Client: The target is a DUF1993 domain-containing protein from Alphaproteobacteria: MIENPNFDDVPISSIEHYLDQSGKLLEIVTQRPDAADLLAVQLAPDTFDTGFHLAVAIQFAARAVCIPGGATVPEIIEPYSITSLHALHREVLEALDNAPSIHWTSKVSHVAGNAHLTQTTADYVLRFAFPNMLFHLSQAYAGLRLSGLPIGKADFDGLHEY

The starting binder is a nanobody (VHH): QVKLEESGGGLVQAGGSLRLSCAASGRGLRFYDFGWFRQTPGKERELVAAISNEGDITHYADSVKGRFTISRDNAKSTVYLQMNSLKPEDTAVYYCAAKRLFYPYPYWGPGTQVTVSS

Where is the site?

Consultant: It is mostly helical, running along target residues I12 to E27 and H86 to N98, and faces the binder's CDR1 and CDR3 loops. Numbering is sequential along each chain and follows no antibody scheme. Every structure and outcome here is computed, with effects judged by comparing modelled interfaces, and nothing is measured.

Client: Trial 1 is L101K, in CDR3, where the leucine rests against target D20 and K24. Is the variant predicted to bind more strongly than the starting design?

Consultant: No, more weakly, and it cannot be placed reliably. Lysine might pair with D20, but it also brings positive charge near K24 and gives up a branched, nonpolar surface.

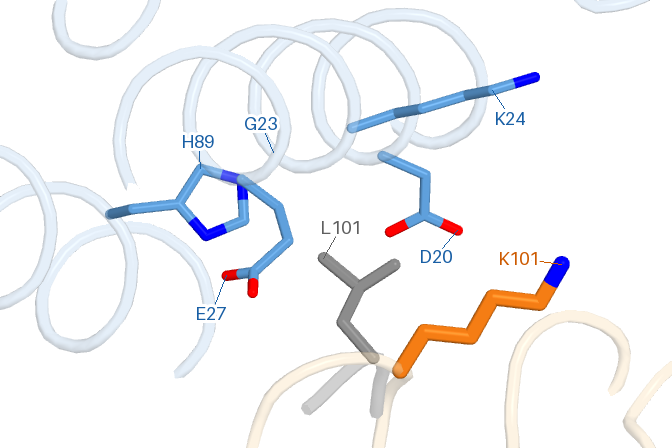
L101K near target D20, K24 and E27, with the old side chain gray, the new one orange and target residues blue. Each close-up shows one of several predicted models, with close polar atoms joined by dashes; the discussion ignores those that don't recur across predictions.

Client: Trial 2 is Y32R, in CDR1. The tyrosine hydrogen-bonds to target D97. Would predicted binding suffer?

Consultant: No, it would improve. Arginine forms a salt bridge with D97, probably helping by adding charge attraction to hydrogen bonding. This becomes the running best.

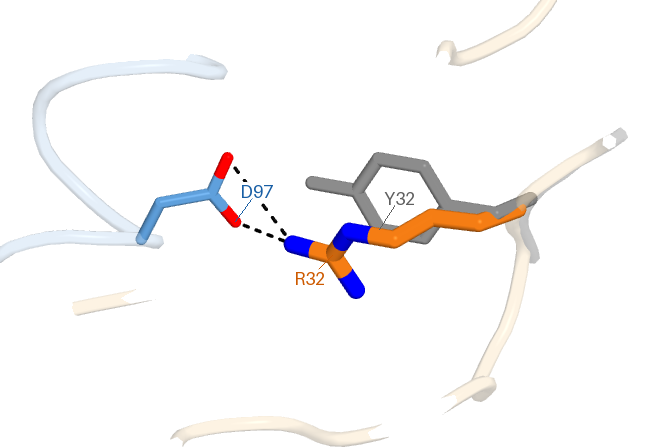
Y32R beside target D97.

Client: Trial 3 combines Y103E and Y107W in CDR3. Y103 hydrogen-bonds to target H86 and H89 and lies against H89, R90 and L93; Y107 touches and hydrogen-bonds to target D97. Does modelled binding survive intact?

Consultant: No, it weakens sharply, with no dependable pose. Glutamate removes a broad ring, and tryptophan lacks tyrosine's hydroxyl. Either or both could be responsible.

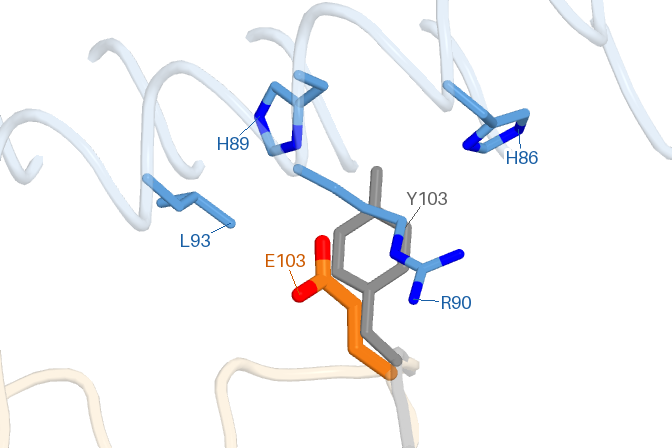
Y103E laid onto the earlier design's pose, with target H86, H89, R90 and L93.

Client: Trial 4 pairs F31L with F102L. F31, in CDR1, sits against target S13, E16 and H17, and F102, in CDR3, against target G23, E27 and H86. Is this a stronger binder than the running best?

Consultant: No, it is predicted to be much weaker, and its placement is uncertain. Leucine stays nonpolar but may not cover the helix surface as a flat ring does. The two effects cannot be separated.

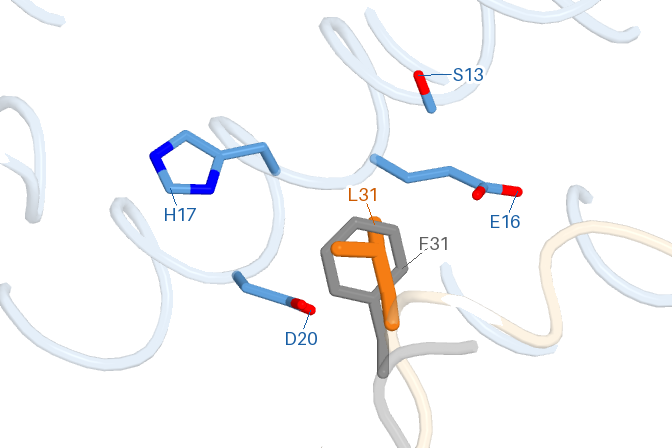
F31L with target S13, E16, H17 and D20.

Client: Trial 5 is Y107F alone, at the tyrosine bonded to target D97. Would binding suffer?

Consultant: Yes, it is expected to, and no clear pose emerges. Only the hydroxyl is removed, which suggests that its hydrogen bond to D97 matters.

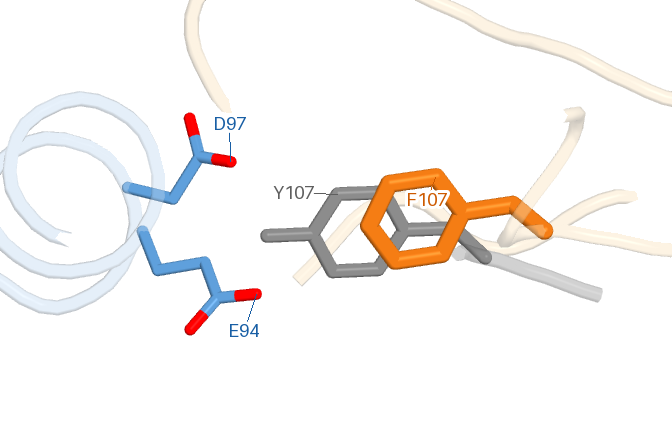
Y107F near target E94 and D97.

Client: Trial 6 is F102W, changing the ring that meets target G23, E27 and H86. Does binding come through intact?

Consultant: No, it weakens in the prediction. Tryptophan keeps those contacts and also reaches target K24, but binder L101 loses its own contact with K24. The larger ring may be crowding out its neighbour.

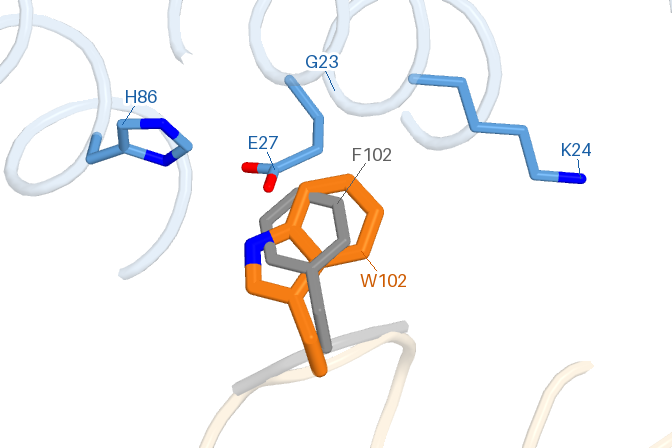
F102W with target G23, K24, E27 and H86.

Client: Trial 7 brings F31W and R32E. F31 covers target S13, E16 and H17, and R32 forms the salt bridge with target D97. Does the variant outdo the running best?

Consultant: No, predicted binding is far weaker, without a trustworthy pose. Glutamate would be expected to repel D97, and tryptophan may be too bulky, but neither is isolated here.

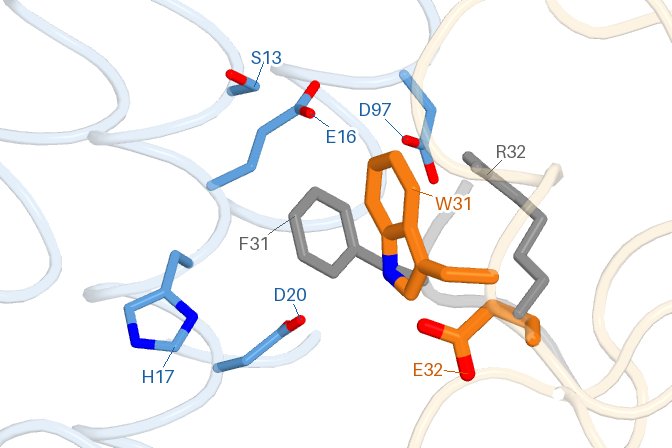
F31W and R32E with target S13, E16, H17, D20 and D97.

Client: Trial 8 is R27S, in CDR1. In the running best, this arginine touches target E16 and hydrogen-bonds to the backbone of target L96. Would the substitution hurt binding?

Consultant: Yes, predicted binding suffers, and the binder's position becomes doubtful. Serine is probably too short to span those two helices.

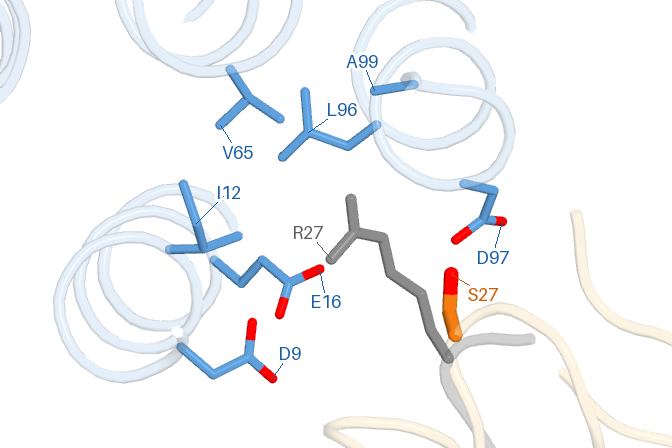
R27S with nearby target residues including E16, L96 and D97.

Client: Trial 9 is F31Y, adding a hydroxyl to the ring against target S13, E16 and H17. Does binding survive intact?

Consultant: No, computed binding falls steeply, and no convincing pose is found. The fit may be too close for an extra atom, or the hydroxyl may be buried without a partner.

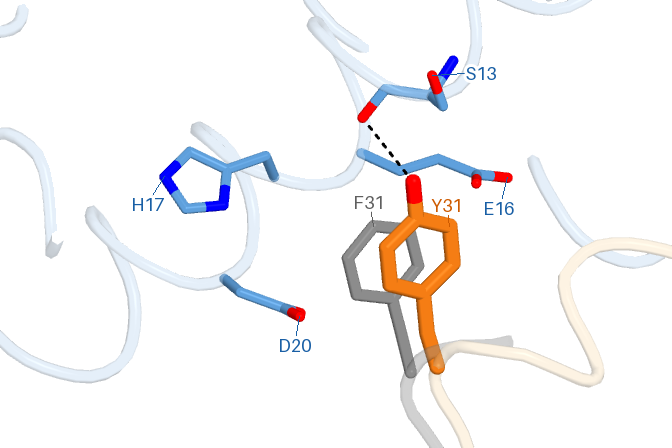
F31Y with target S13, E16, H17 and D20.

Client: Trial 10 combines F31Y, at that same patch, with R30K. R30, also in CDR1, forms a salt bridge with target D9. Is this stronger than the running best?

Consultant: No, it is predicted to be weaker. The loss is smaller than with F31Y alone, so lysine may soften it, but the pose is unreliable and no contacts explain the difference.

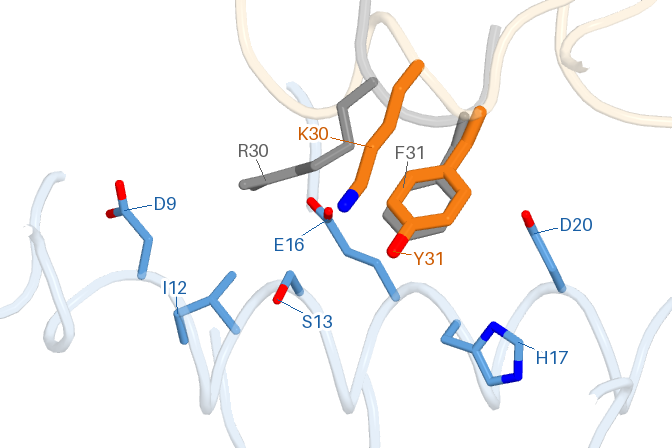
F31Y and R30K with target residues including D9, S13, E16 and H17.

Client: Trial 11 is Y103Q. The tyrosine bonds to target H86 and H89 and leans on R90 and L93. Would binding suffer?

Consultant: Yes, heavily, according to the prediction, which settles on no firm pose. Glutamine can still hydrogen-bond, so the ring's shape and reach probably matter. That fits the variant containing Y103E too.

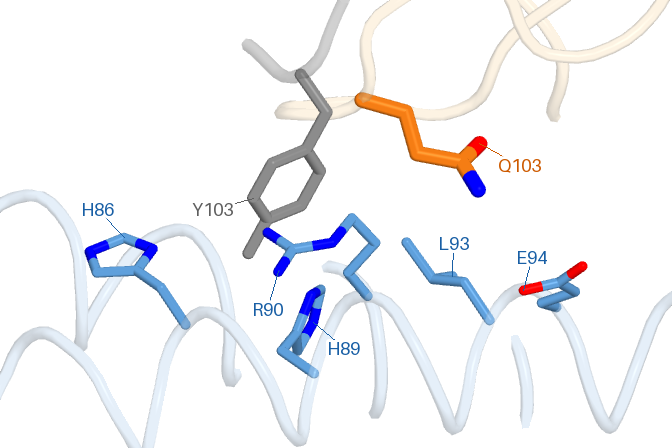
Y103Q with target H86, H89, R90, L93 and E94.

Client: Trial 12 is L101Y, replacing the leucine against target D20 and K24. Does binding hold up?

Consultant: No, modelled binding is much weaker, and the docking is uncertain. A rigid ring with a polar tip may fit poorly where leucine nestles.

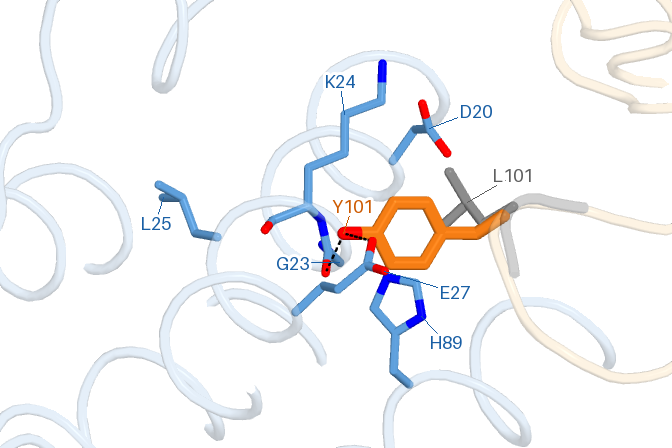
L101Y with target residues including D20, G23, K24 and E27.

Client: Trial 13 joins R27Y and F102L. R27 reaches target E16 and the L96 backbone, while F102 meets target G23, E27 and H86. Is the variant stronger than the running best?

Consultant: No, far weaker by prediction, with no secure placement. Both variants containing F102L fare badly, but each has a second substitution, and losing R27 is already costly in trial 8.

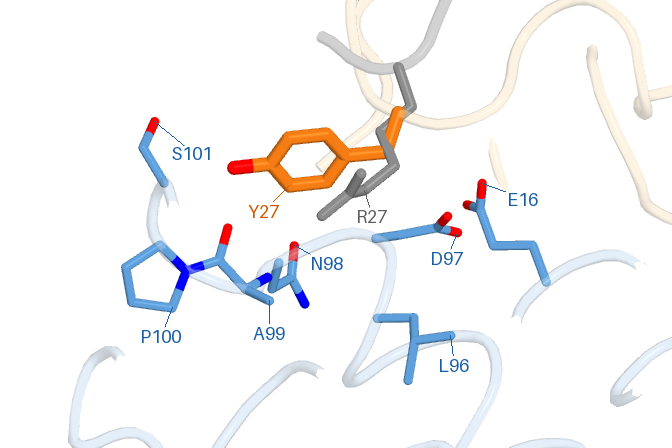
R27Y laid onto the earlier design's pose, with target residues including E16, L96 and D97.

Client: Trial 14 is R30S, at the arginine paired with target D9. Would binding suffer?

Consultant: No, it is predicted to improve. The salt bridge goes, serine hydrogen-bonds to the backbone of target M1, and binder R100 gains contact with target E16. A smaller residue may let the loops settle better. R30S joins Y32R in the running best.

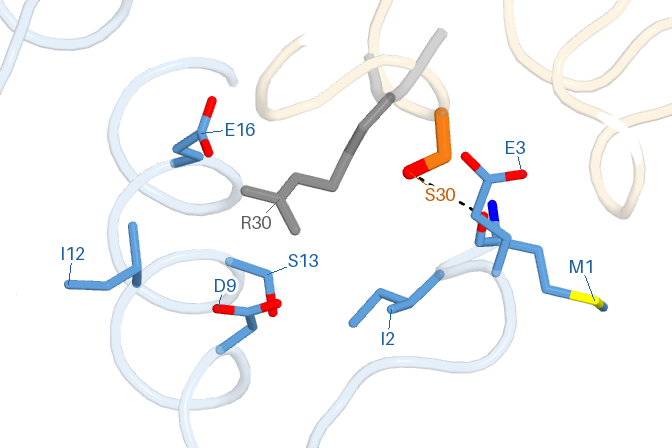
R30S with target residues including M1, D9 and E16.

Client: Trial 15 is L101R, again at the leucine touching target D20 and K24. Does binding survive intact?

Consultant: No, the prediction shows a large loss and no credible pose. As with lysine, any attraction to D20 apparently fails to make up for replacing leucine.

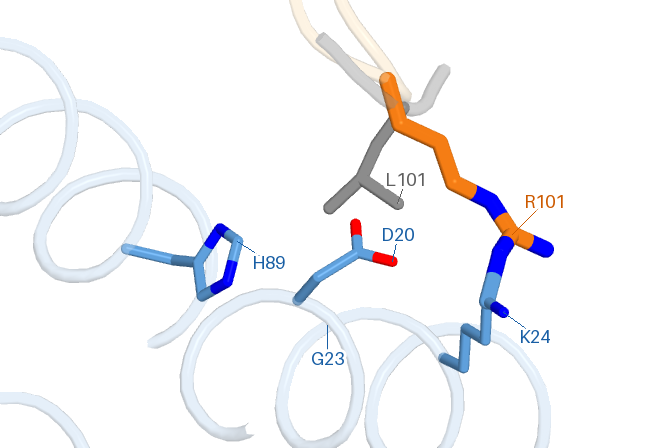
L101R with target D20, G23, K24 and H89.

Client: Trial 16 is P106A, in CDR3. The proline makes no consistent contact with the target. Is the variant stronger than the running best?

Consultant: Yes, it is predicted to be stronger, so P106A is carried forward. Alanine makes no consistent contact either, and binder Y103 loses its hydrogen bond to target H86. The contacts don't explain the gain; removing proline's backbone constraint may help the loop.

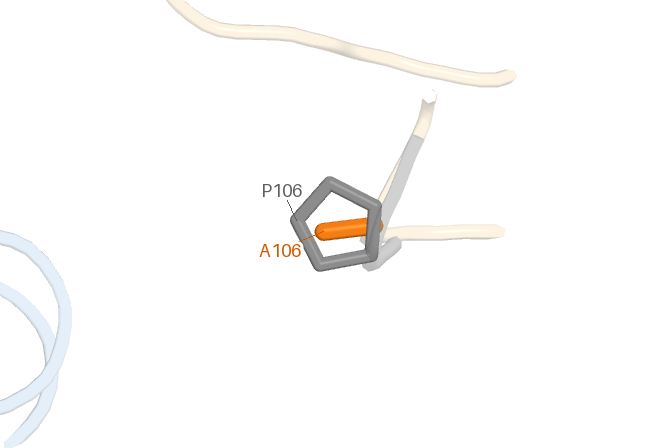
P106A, with no target residue close enough to be drawn.

Client: Trial 17 is L101S, a small polar residue for the leucine on target D20 and K24. Would binding suffer?

Consultant: Yes, predicted binding drops a long way, and the pose is unresolved. With lysine, arginine and tyrosine also losing, the position seems to need leucine's size and nonpolar character.

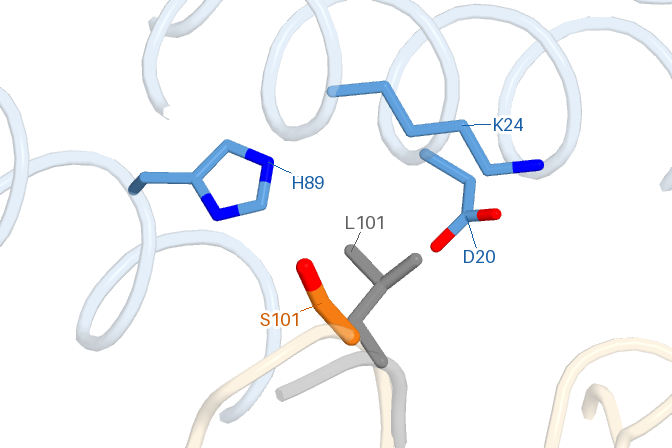
L101S with target D20, K24 and H89.

Client: Trial 18 combines G28S and L29F in CDR1. G28 only grazes target E16, and L29 has no lasting target contact in the running best. Does binding survive intact?

Consultant: Yes, and it improves in the prediction, so both are kept. S28 hydrogen-bonds to E16, F29 still has no lasting contact, and binder framework residue V2 now touches target D97. The new bond is a plausible cause, but F29 could be shaping the loop, so neither gets sole credit.

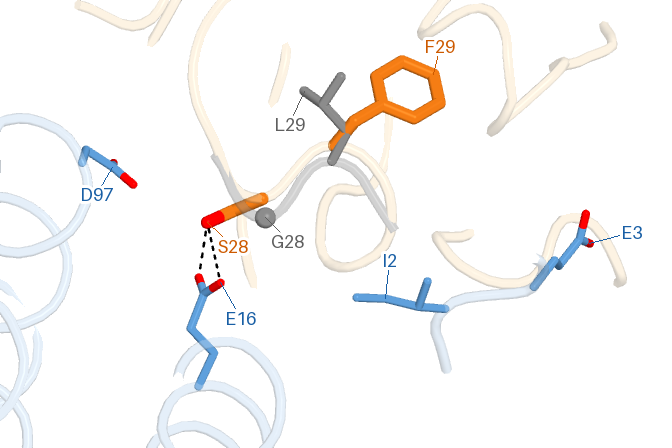
G28S and L29F with target I2, E3, E16 and D97.

Client: Which design is best overall?

Consultant: The one carrying G28S, L29F, R30S, Y32R and P106A. It is predicted to bind far better than the start, with a confidently modelled interface: QVKLEESGGGLVQAGGSLRLSCAASGRSFSFRDFGWFRQTPGKERELVAAISNEGDITHYADSVKGRFTISRDNAKSTVYLQMNSLKPEDTAVYYCAAKRLFYPYAYWGPGTQVTVSS

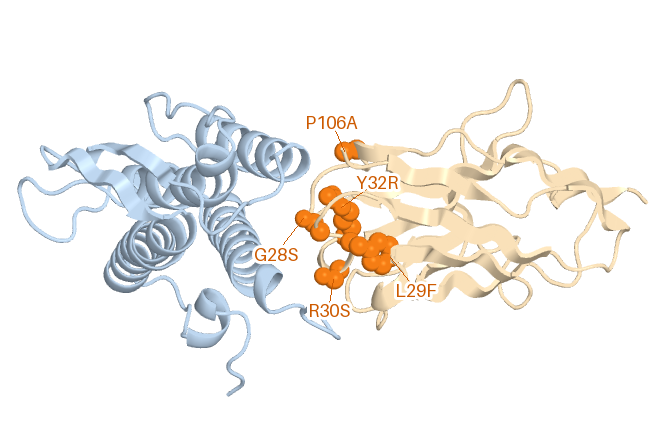
The whole final complex, with the target pale blue, the binder pale orange and side chains that differ from the start as orange spheres.

Client: What does this target want from a binder?

Consultant: The predictions favor positive charges and hydrogen-bond donors facing its acidic residues. Binder R32 and Y107 engage target D97, S28 bonds to target E16, and R27 reaches the target's L96 backbone. Binder R100 forms salt bridges with target E16 and D20, though no trial varies it.

They also favor closely fitted side chains along the helices: phenylalanine at binder 31 against target S13, E16 and H17; leucine at 101 against target D20 and K24; phenylalanine at 102 against target G23, E27 and H86; and tyrosine at 103 against target H89, R90 and L93. At the edges, serine at binder 30 and alanine at 106 are preferred to the original residues.

The changes to avoid, by these predictions, are charged, small polar or tyrosine replacements at binder 101, a hydroxyl on the ring at 31, a larger ring at 102, losing the ring at 103 or the hydroxyl at 107, and shortening 27 to serine. An acid at 32 also looks unfavorable, though it appears only alongside another substitution.